Refining a nanobody against a NIPSNAP family protein

The target is a NIPSNAP family protein from Gluconacetobacter: MISEERKYRLVPGSMAEFISLYKAEGYPIISRYATLVGCWTHESGVLNTISFIWSYDSFVERDRQRQLLAANPQWQDFNRKIIGFITFQESIFLKSISLS

The starting nanobody, numbered sequentially along its chain: QVQLVESGGGLVQAGDSLRLSCAASGRTISDYTMAWFRQAPGKEREFVAAINIGDGRTYYADSVRGRFTISKDNAKNTVNLRMNSLKSEDTAIYYCAASFDLIGGGYLSESLVDYWGQGTQVTVSS

Co-folded model of the target and the binder:
């Protein structure tokens, strides 16, 4: 199992609209291709930033699902709607460790 | 699946111009990002320029702004990098890259790249 953090830095003042659009349109689409671990706004550090963490069974499965998601016309339309909010984005892969 | 093939690299003198091309083949979507990265020996790979294929918006690293121009040719499914006023510090392997993510400003993080080309060498001698 792997996780992917997707971090979006947004145009100041656009967070509420971005979240509303993602909730109404983005999440119903992407949730068919990936499992949401959680979603957070950054309350310190670089402001106007939101992080999503998604999980997949493997890197191979993540690559397969990302290709299917990219080919989905509704996801393409959603990306066009959110691109104007985003000033920076990043993807970071995370691997679980056990502390017990 | 997308394959990316770079061409146009070579040895040039400082102050010269060079044009790189990247041919994209295979199954592509209509709305994606193409970019150029470069890696000098012993250095980390760095972003150079990007273009959103759908709307044609372009983005440049500060180190190349005003000297390099990225452009697309949708009919040939290619992206070009025109490099003017080349300096010795522009010496690197130049990689074509593609991402399913669109960018709205700044630069394309290497972490977002879905497909890489094999690279083409550019060497600038003084």

All structures and binding outcomes described here are computed predictions rather than measurements.

The first design is D31→N + L102→Q + I103→P. The nanobody's D31, in CDR1, forms a salt bridge with target R80. In CDR3, L102 rests against target R80 and I83, while I103 only grazes the surface. Predicted binding is greatly improved, and this becomes the current lead. N31 now meets target A71, Q102 stays against target I83, and the nanobody's G105 gains a backbone hydrogen bond to target I86. Proline may stiffen the loop in a useful shape, though the three effects cannot be separated.

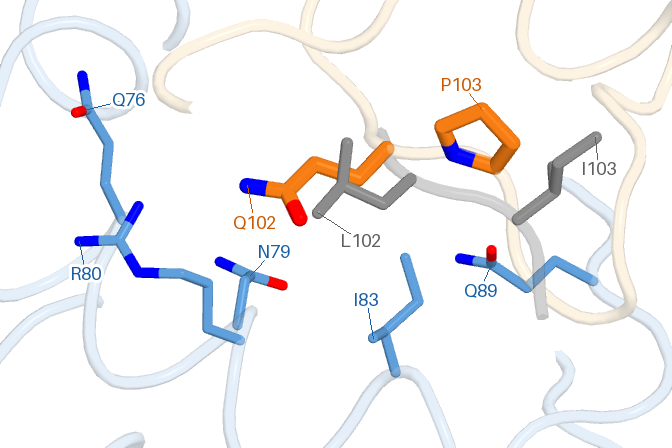
L102→Q + I103→P near target R80, I83 and Q89, with old side chains gray, new ones orange and target residues blue. Throughout, dashed lines are the polar contacts of just the one model drawn; the discussion ignores those that don't recur across predictions.

Next comes R27→K + D101→H + Y107→N. In the current lead, R27 in CDR1 hydrogen bonds to target Q67. In CDR3, D101 forms salt bridges with target R6 and R66, and Y107 brushes target T87 and F88. The modelled interaction gets much weaker, with no reliable binding pose. Histidine lacks aspartate's negative charge, so it is probably a poor partner for the two arginines.

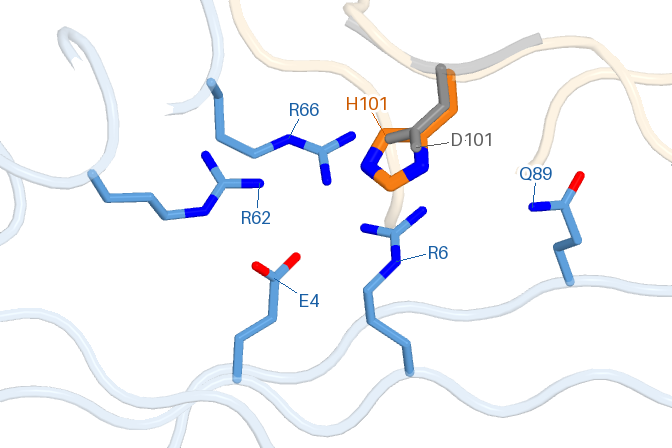
D101→H overlaid on the lead's pose, near target R6, R62 and R66.

R27→K + L112→N + Y115→F pairs the same CDR1 substitution with two in CDR3, where L112 lies along target strand residues Q89, E90 and S91 and Y115 hydrogen bonds to target D63. This is expected to reduce affinity sharply, and the nanobody's placement becomes uncertain. Asparagine gives up leucine's nonpolar surface and phenylalanine lacks tyrosine's hydroxyl, so either loss could matter.

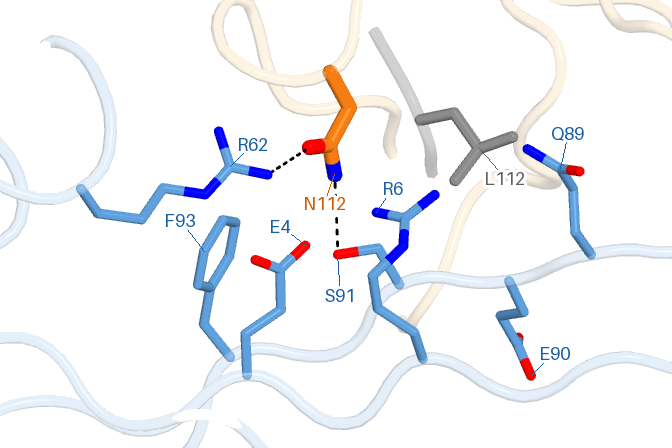
L112→N beside target Q89, E90 and S91.

Y32→W + D101→Y + D114→L alters a CDR1 tyrosine that skims target Q67 and two CDR3 aspartates: D101, paired with target R6 and R66, and D114, paired with target R62. Predicted binding is greatly reduced. No dependable pose emerges, plausibly because two negative charges have been withdrawn from an arginine-rich patch.

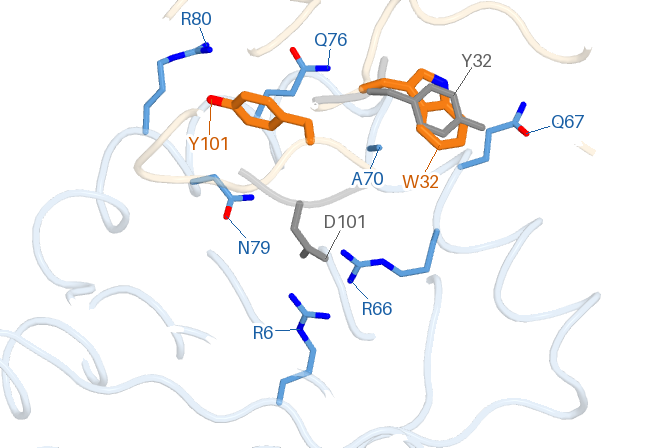
Y32→W + D101→Y overlaid on the lead's pose, with target R6, R66, Q67 and A70.

In Y32→F + I53→S + G104→R, the same tyrosine changes along with I53, a CDR2 residue with no lasting target contact, and G104, a CDR3 residue lightly touching target I83, I86, T87 and Q89. The modelled interaction gets far weaker, and its geometry is unresolved. A long, charged arginine may not fit where glycine approaches the target's isoleucines.

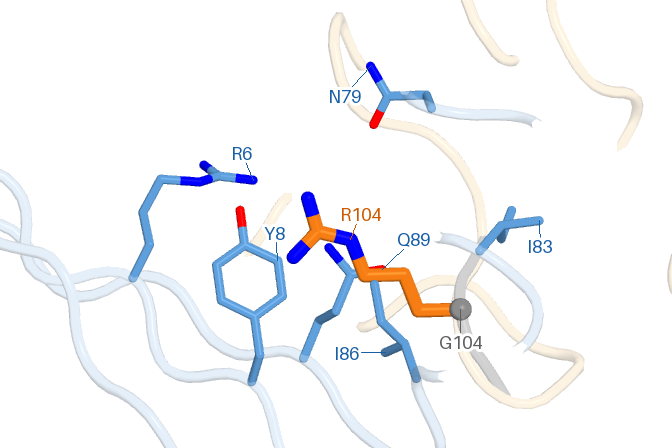
G104→R overlaid on the lead's pose, near target I83, I86 and Q89.

P103→V + G104→F + L112→W stays within CDR3. P103 and G104 sit lightly against target I83 and Q89, while L112 covers the target strand from Q89 to S91. A large reduction in affinity is expected, and the complex cannot be modelled with confidence. The big rings may crowd the strand, and the loop also loses proline's constraint.

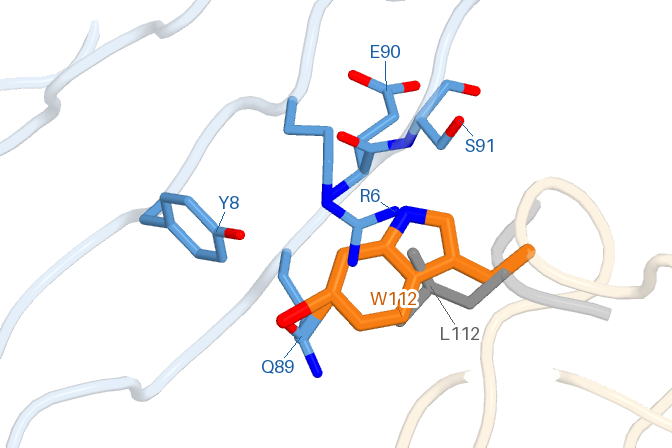
L112→W with target R6, Q89, E90 and S91.

The next design, I53→T + S109→R, changes the noncontacting I53 and a CDR3 serine that hydrogen bonds to the backbone of target Q89. Predicted binding is strongly reduced, leaving no trustworthy pose. Arginine probably cannot reproduce serine's short-range bond, although position 53 could also matter by shaping CDR2.

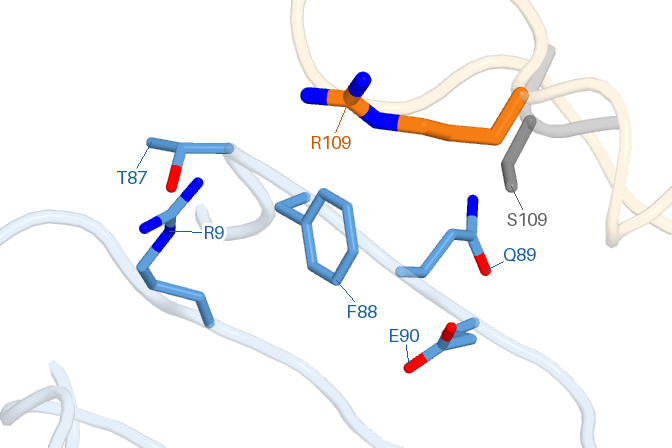
S109→R near target R9, F88 and Q89.

S30→I + G54→F + G104→A spans all three loops. Neither S30 in CDR1 nor G54 in CDR2 consistently reaches the target, and G104 makes only glancing contact around target I86. The modelled interaction gets stronger, making this the current lead. F54 settles against target Q76 and N79, and its backbone hydrogen bonds to target R80. A104 nestles against target I86 and Q89, and Q102 gains hydrogen bonds to target N79, while I30 has no steady partner. The gain likely comes from filling unused space, with a methyl group fitting at 104 where larger groups apparently do not.

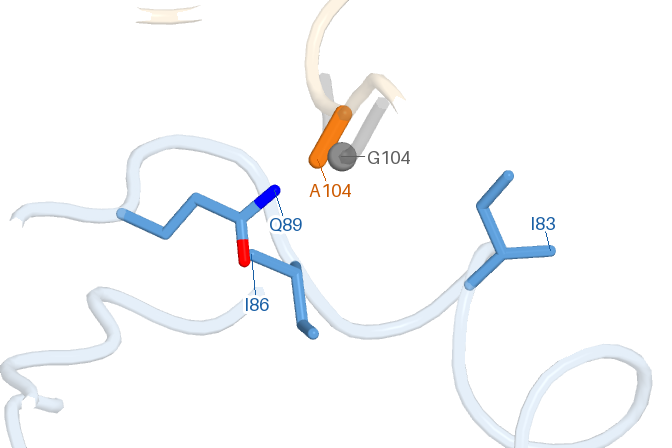
G104→A beside target I83, I86 and Q89.

N31→S + T33→S trims two CDR1 side chains, of which N31 touches target A71 and T33 has no regular contact. Predicted binding is improved, and the design takes over as the current lead. Neither serine engages the target steadily. Elsewhere, F100 gains contact with target A70, F54 trades its bond to target R80 for packing, and Q102 loses some contact with target N79. The smaller residues may let the loops resettle, but these mixed changes do not clearly explain the gain.

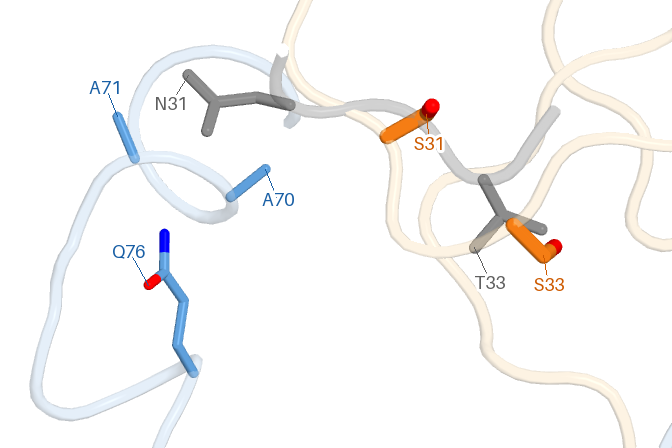
N31→S + T33→S near target A70, A71 and Q76.

R27→N + L112→V + D114→Q follows. In the current lead, R27 and D114 form salt bridges with target D63 and R62 respectively, and L112 still lines the strand. Predicted binding is essentially unchanged, so the substitutions are not kept. N27 loses touch with the target, V112 retains contact with target Q89, and Q114 hydrogen bonds to target R62. New backbone bonds from I30 to target Q67 and from F100 to target R66 may compensate. Neither salt bridge seems essential, which suggests that the earlier losses involving 27 and 114 owe more to the accompanying substitutions.

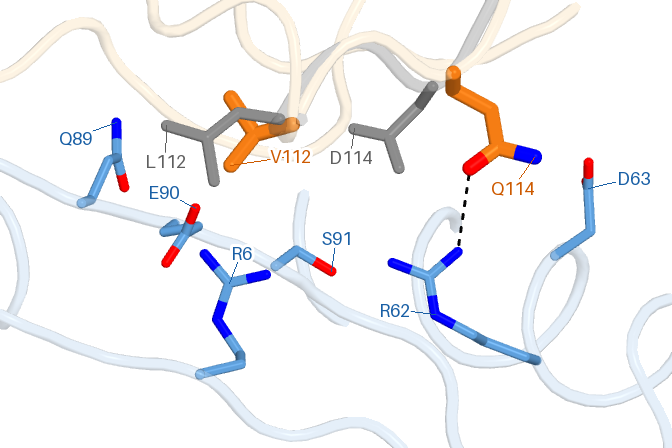
L112→V + D114→Q with target R62, Q89, E90 and S91.

F100→L + D101→N + Y115→R changes CDR3 where it faces a target helix. F100 lies against target R66, Q67 and A70, D101 pairs with its two arginines, and Y115 hydrogen bonds to target D63 and Q67. The modelled interaction gets much weaker, and no convincing pose is found. Asparagine is close to aspartate in shape, which hints that charge is what counts at 101, though the other substitutions may contribute.

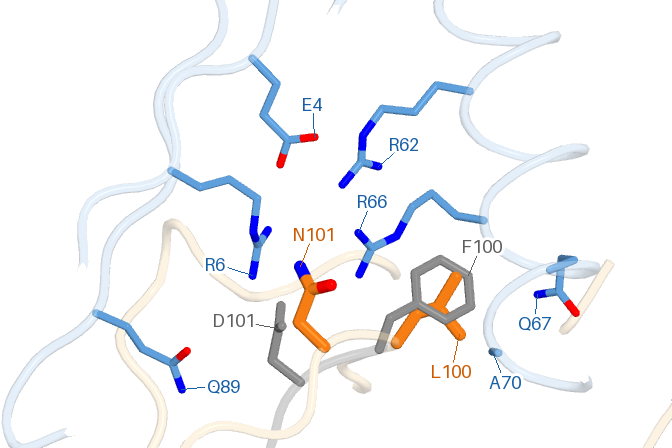
F100→L + D101→N overlaid on the lead's pose, near target R6, R66, Q67 and A70.

F100→D + S111→Q + D114→Q replaces that phenylalanine, the aspartate paired with target R62, and a CDR3 serine bonded to the backbone of target S91. This is expected to reduce affinity greatly. The pose shifts, with D100 forming salt bridges to target R6, R62 and R66, Q111 lying against target E90, and Q114 hardly engaging. The new charge pairs apparently cannot make up for the lost ring packing and serine bond.

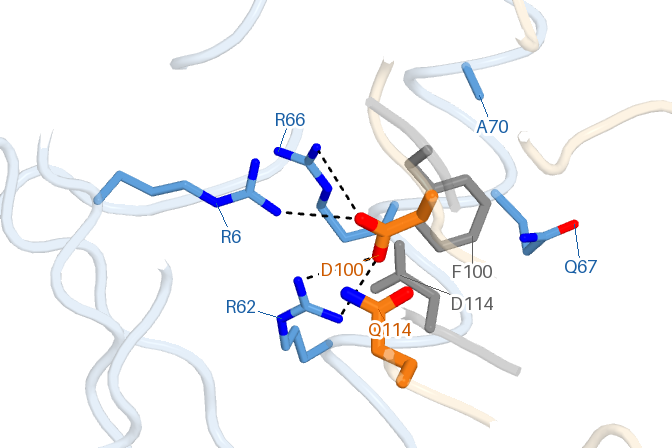
F100→D + D114→Q among target R6, R62 and R66.

F54→A + F100→D + D101→Q moves the negative charge from 101 to the helix-facing position 100 and removes the CDR2 ring resting on target Q76 and R80. Predicted binding is sharply reduced, with no well-defined pose. An aspartate one position over does not appear to offset the loss of D101 and two aromatic contacts.

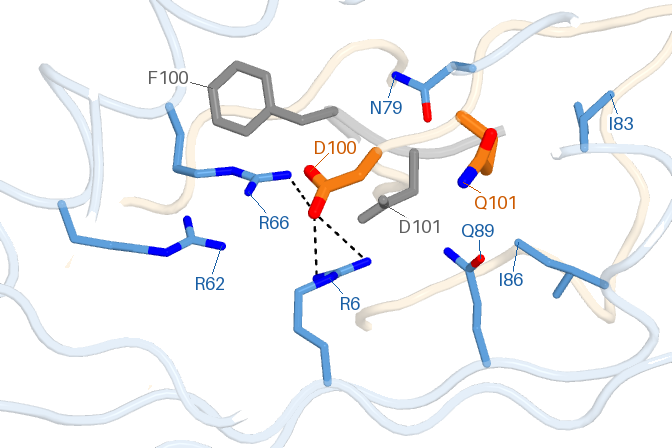
F100→D + D101→Q near target R6, R62 and R66.

In I30→T + F100→Y, both old residues touch target A70, with I30 in the current lead also reaching target A71. The modelled interaction is about as strong as before, and the lead stays. T30 makes no stable contact, while Y100 keeps a ring against target R66 and Q67 and hydrogen bonds to target D63. Position 100 seems to accept either aromatic residue, although a gain there could mask a loss at 30.

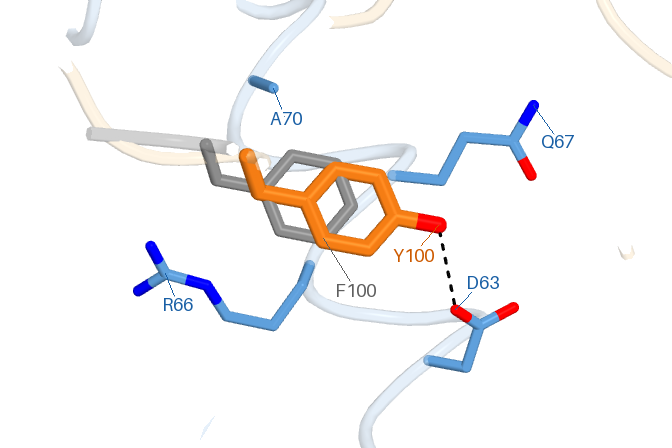
F100→Y beside target D63, R66, Q67 and A70.

I30→V + Y32→F + S111→N revisits that isoleucine and the serine bonded to target S91. Y32 is by now well seated, hydrogen bonding to the backbone of target A70 and contacting target W75, Q76 and N79. Predicted binding is reduced. V30 and F32 both lose steady contact, whereas N111 preserves the bond to target S91. This points toward CDR1, where the tyrosine hydroxyl may hold the ring in place.

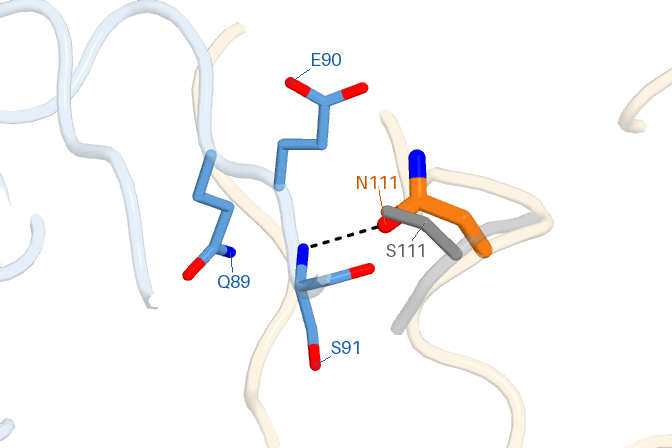
S111→N next to target Q89, E90 and S91.

Y32→T + F100→S + Y115→N exchanges three rings, which together cover target helix residues between D63 and N79, for small polar groups. The modelled interaction gets weaker. T32 only just reaches target A70, N115 disengages, and S100 hydrogen bonds to target R66. The new polar contacts probably recover only part of what the broad aromatic surfaces supply.

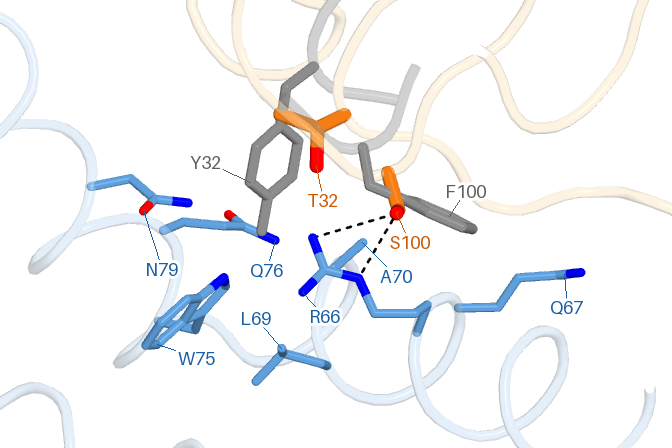
Y32→T + F100→S with target R66, A70, W75 and N79.

F54→Y + P103→L adds a hydroxyl to the ring against target Q76 and R80, and replaces the proline that skims target I83 and Q89. The pair is expected to reduce affinity. Y54 hydrogen bonds to target Q76 but loses the packing, while L103 remains marginal. Either the altered ring contact or a more flexible CDR3 could be responsible.

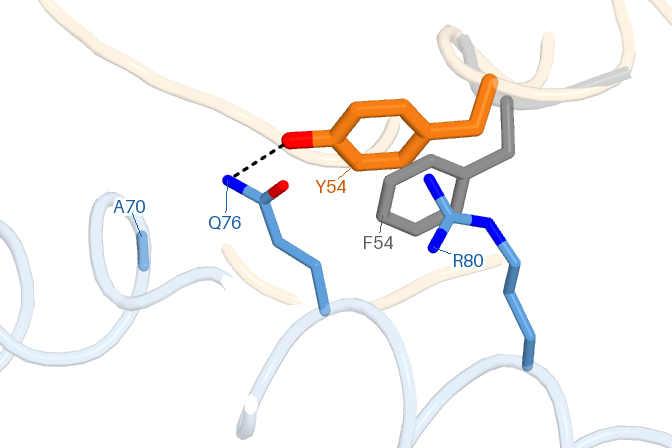
F54→Y near target A70, Q76 and R80.

The best design overall is the lead that emerges from N31→S + T33→S. Relative to the start it carries S30→I + D31→S + T33→S + G54→F + L102→Q + I103→P + G104→A. Its predicted binding is greatly improved, and its interface is modelled with confidence.

Its sequence is: QVQLVESGGGLVQAGDSLRLSCAASGRTIISYSMAWFRQAPGKEREFVAAINIFDGRTYYADSVRGRFTISKDNAKNTVNLRMNSLKSEDTAIYYCAASFDQPAGGYLSESLVDYWGQGTQVTVSS

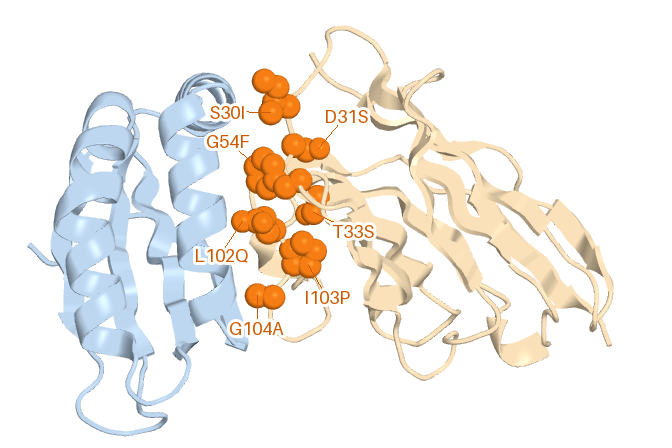
The final complex, with the target pale blue, the nanobody pale orange and the substituted side chains as orange spheres.

The predictions favor a binder with aspartate at 101, facing target R6 and R66. Every design that replaces it loses a reliable pose, although none changes it alone. The salt bridges from binder positions 27 and 114 appear more dispensable.

Along the target's helices, they favor aromatic side chains on the binder: tyrosine at 32 and 115, phenylalanine at 54, and either at 100. Isoleucine at 30 adds nonpolar contact with target A70 and A71. Around target I83 and the neighboring strand, the preferred binder has glutamine at 102, proline at 103 and a small alanine at 104, followed by short hydrogen bonding residues at 109 and 111 and a medium aliphatic residue at 112.

The changes to avoid, as modelled, are neutralizing 101, putting bulky groups at 104, 109 or 112, and trading well-seated rings for small polar or charged residues, even when those make new hydrogen bonds or salt bridges.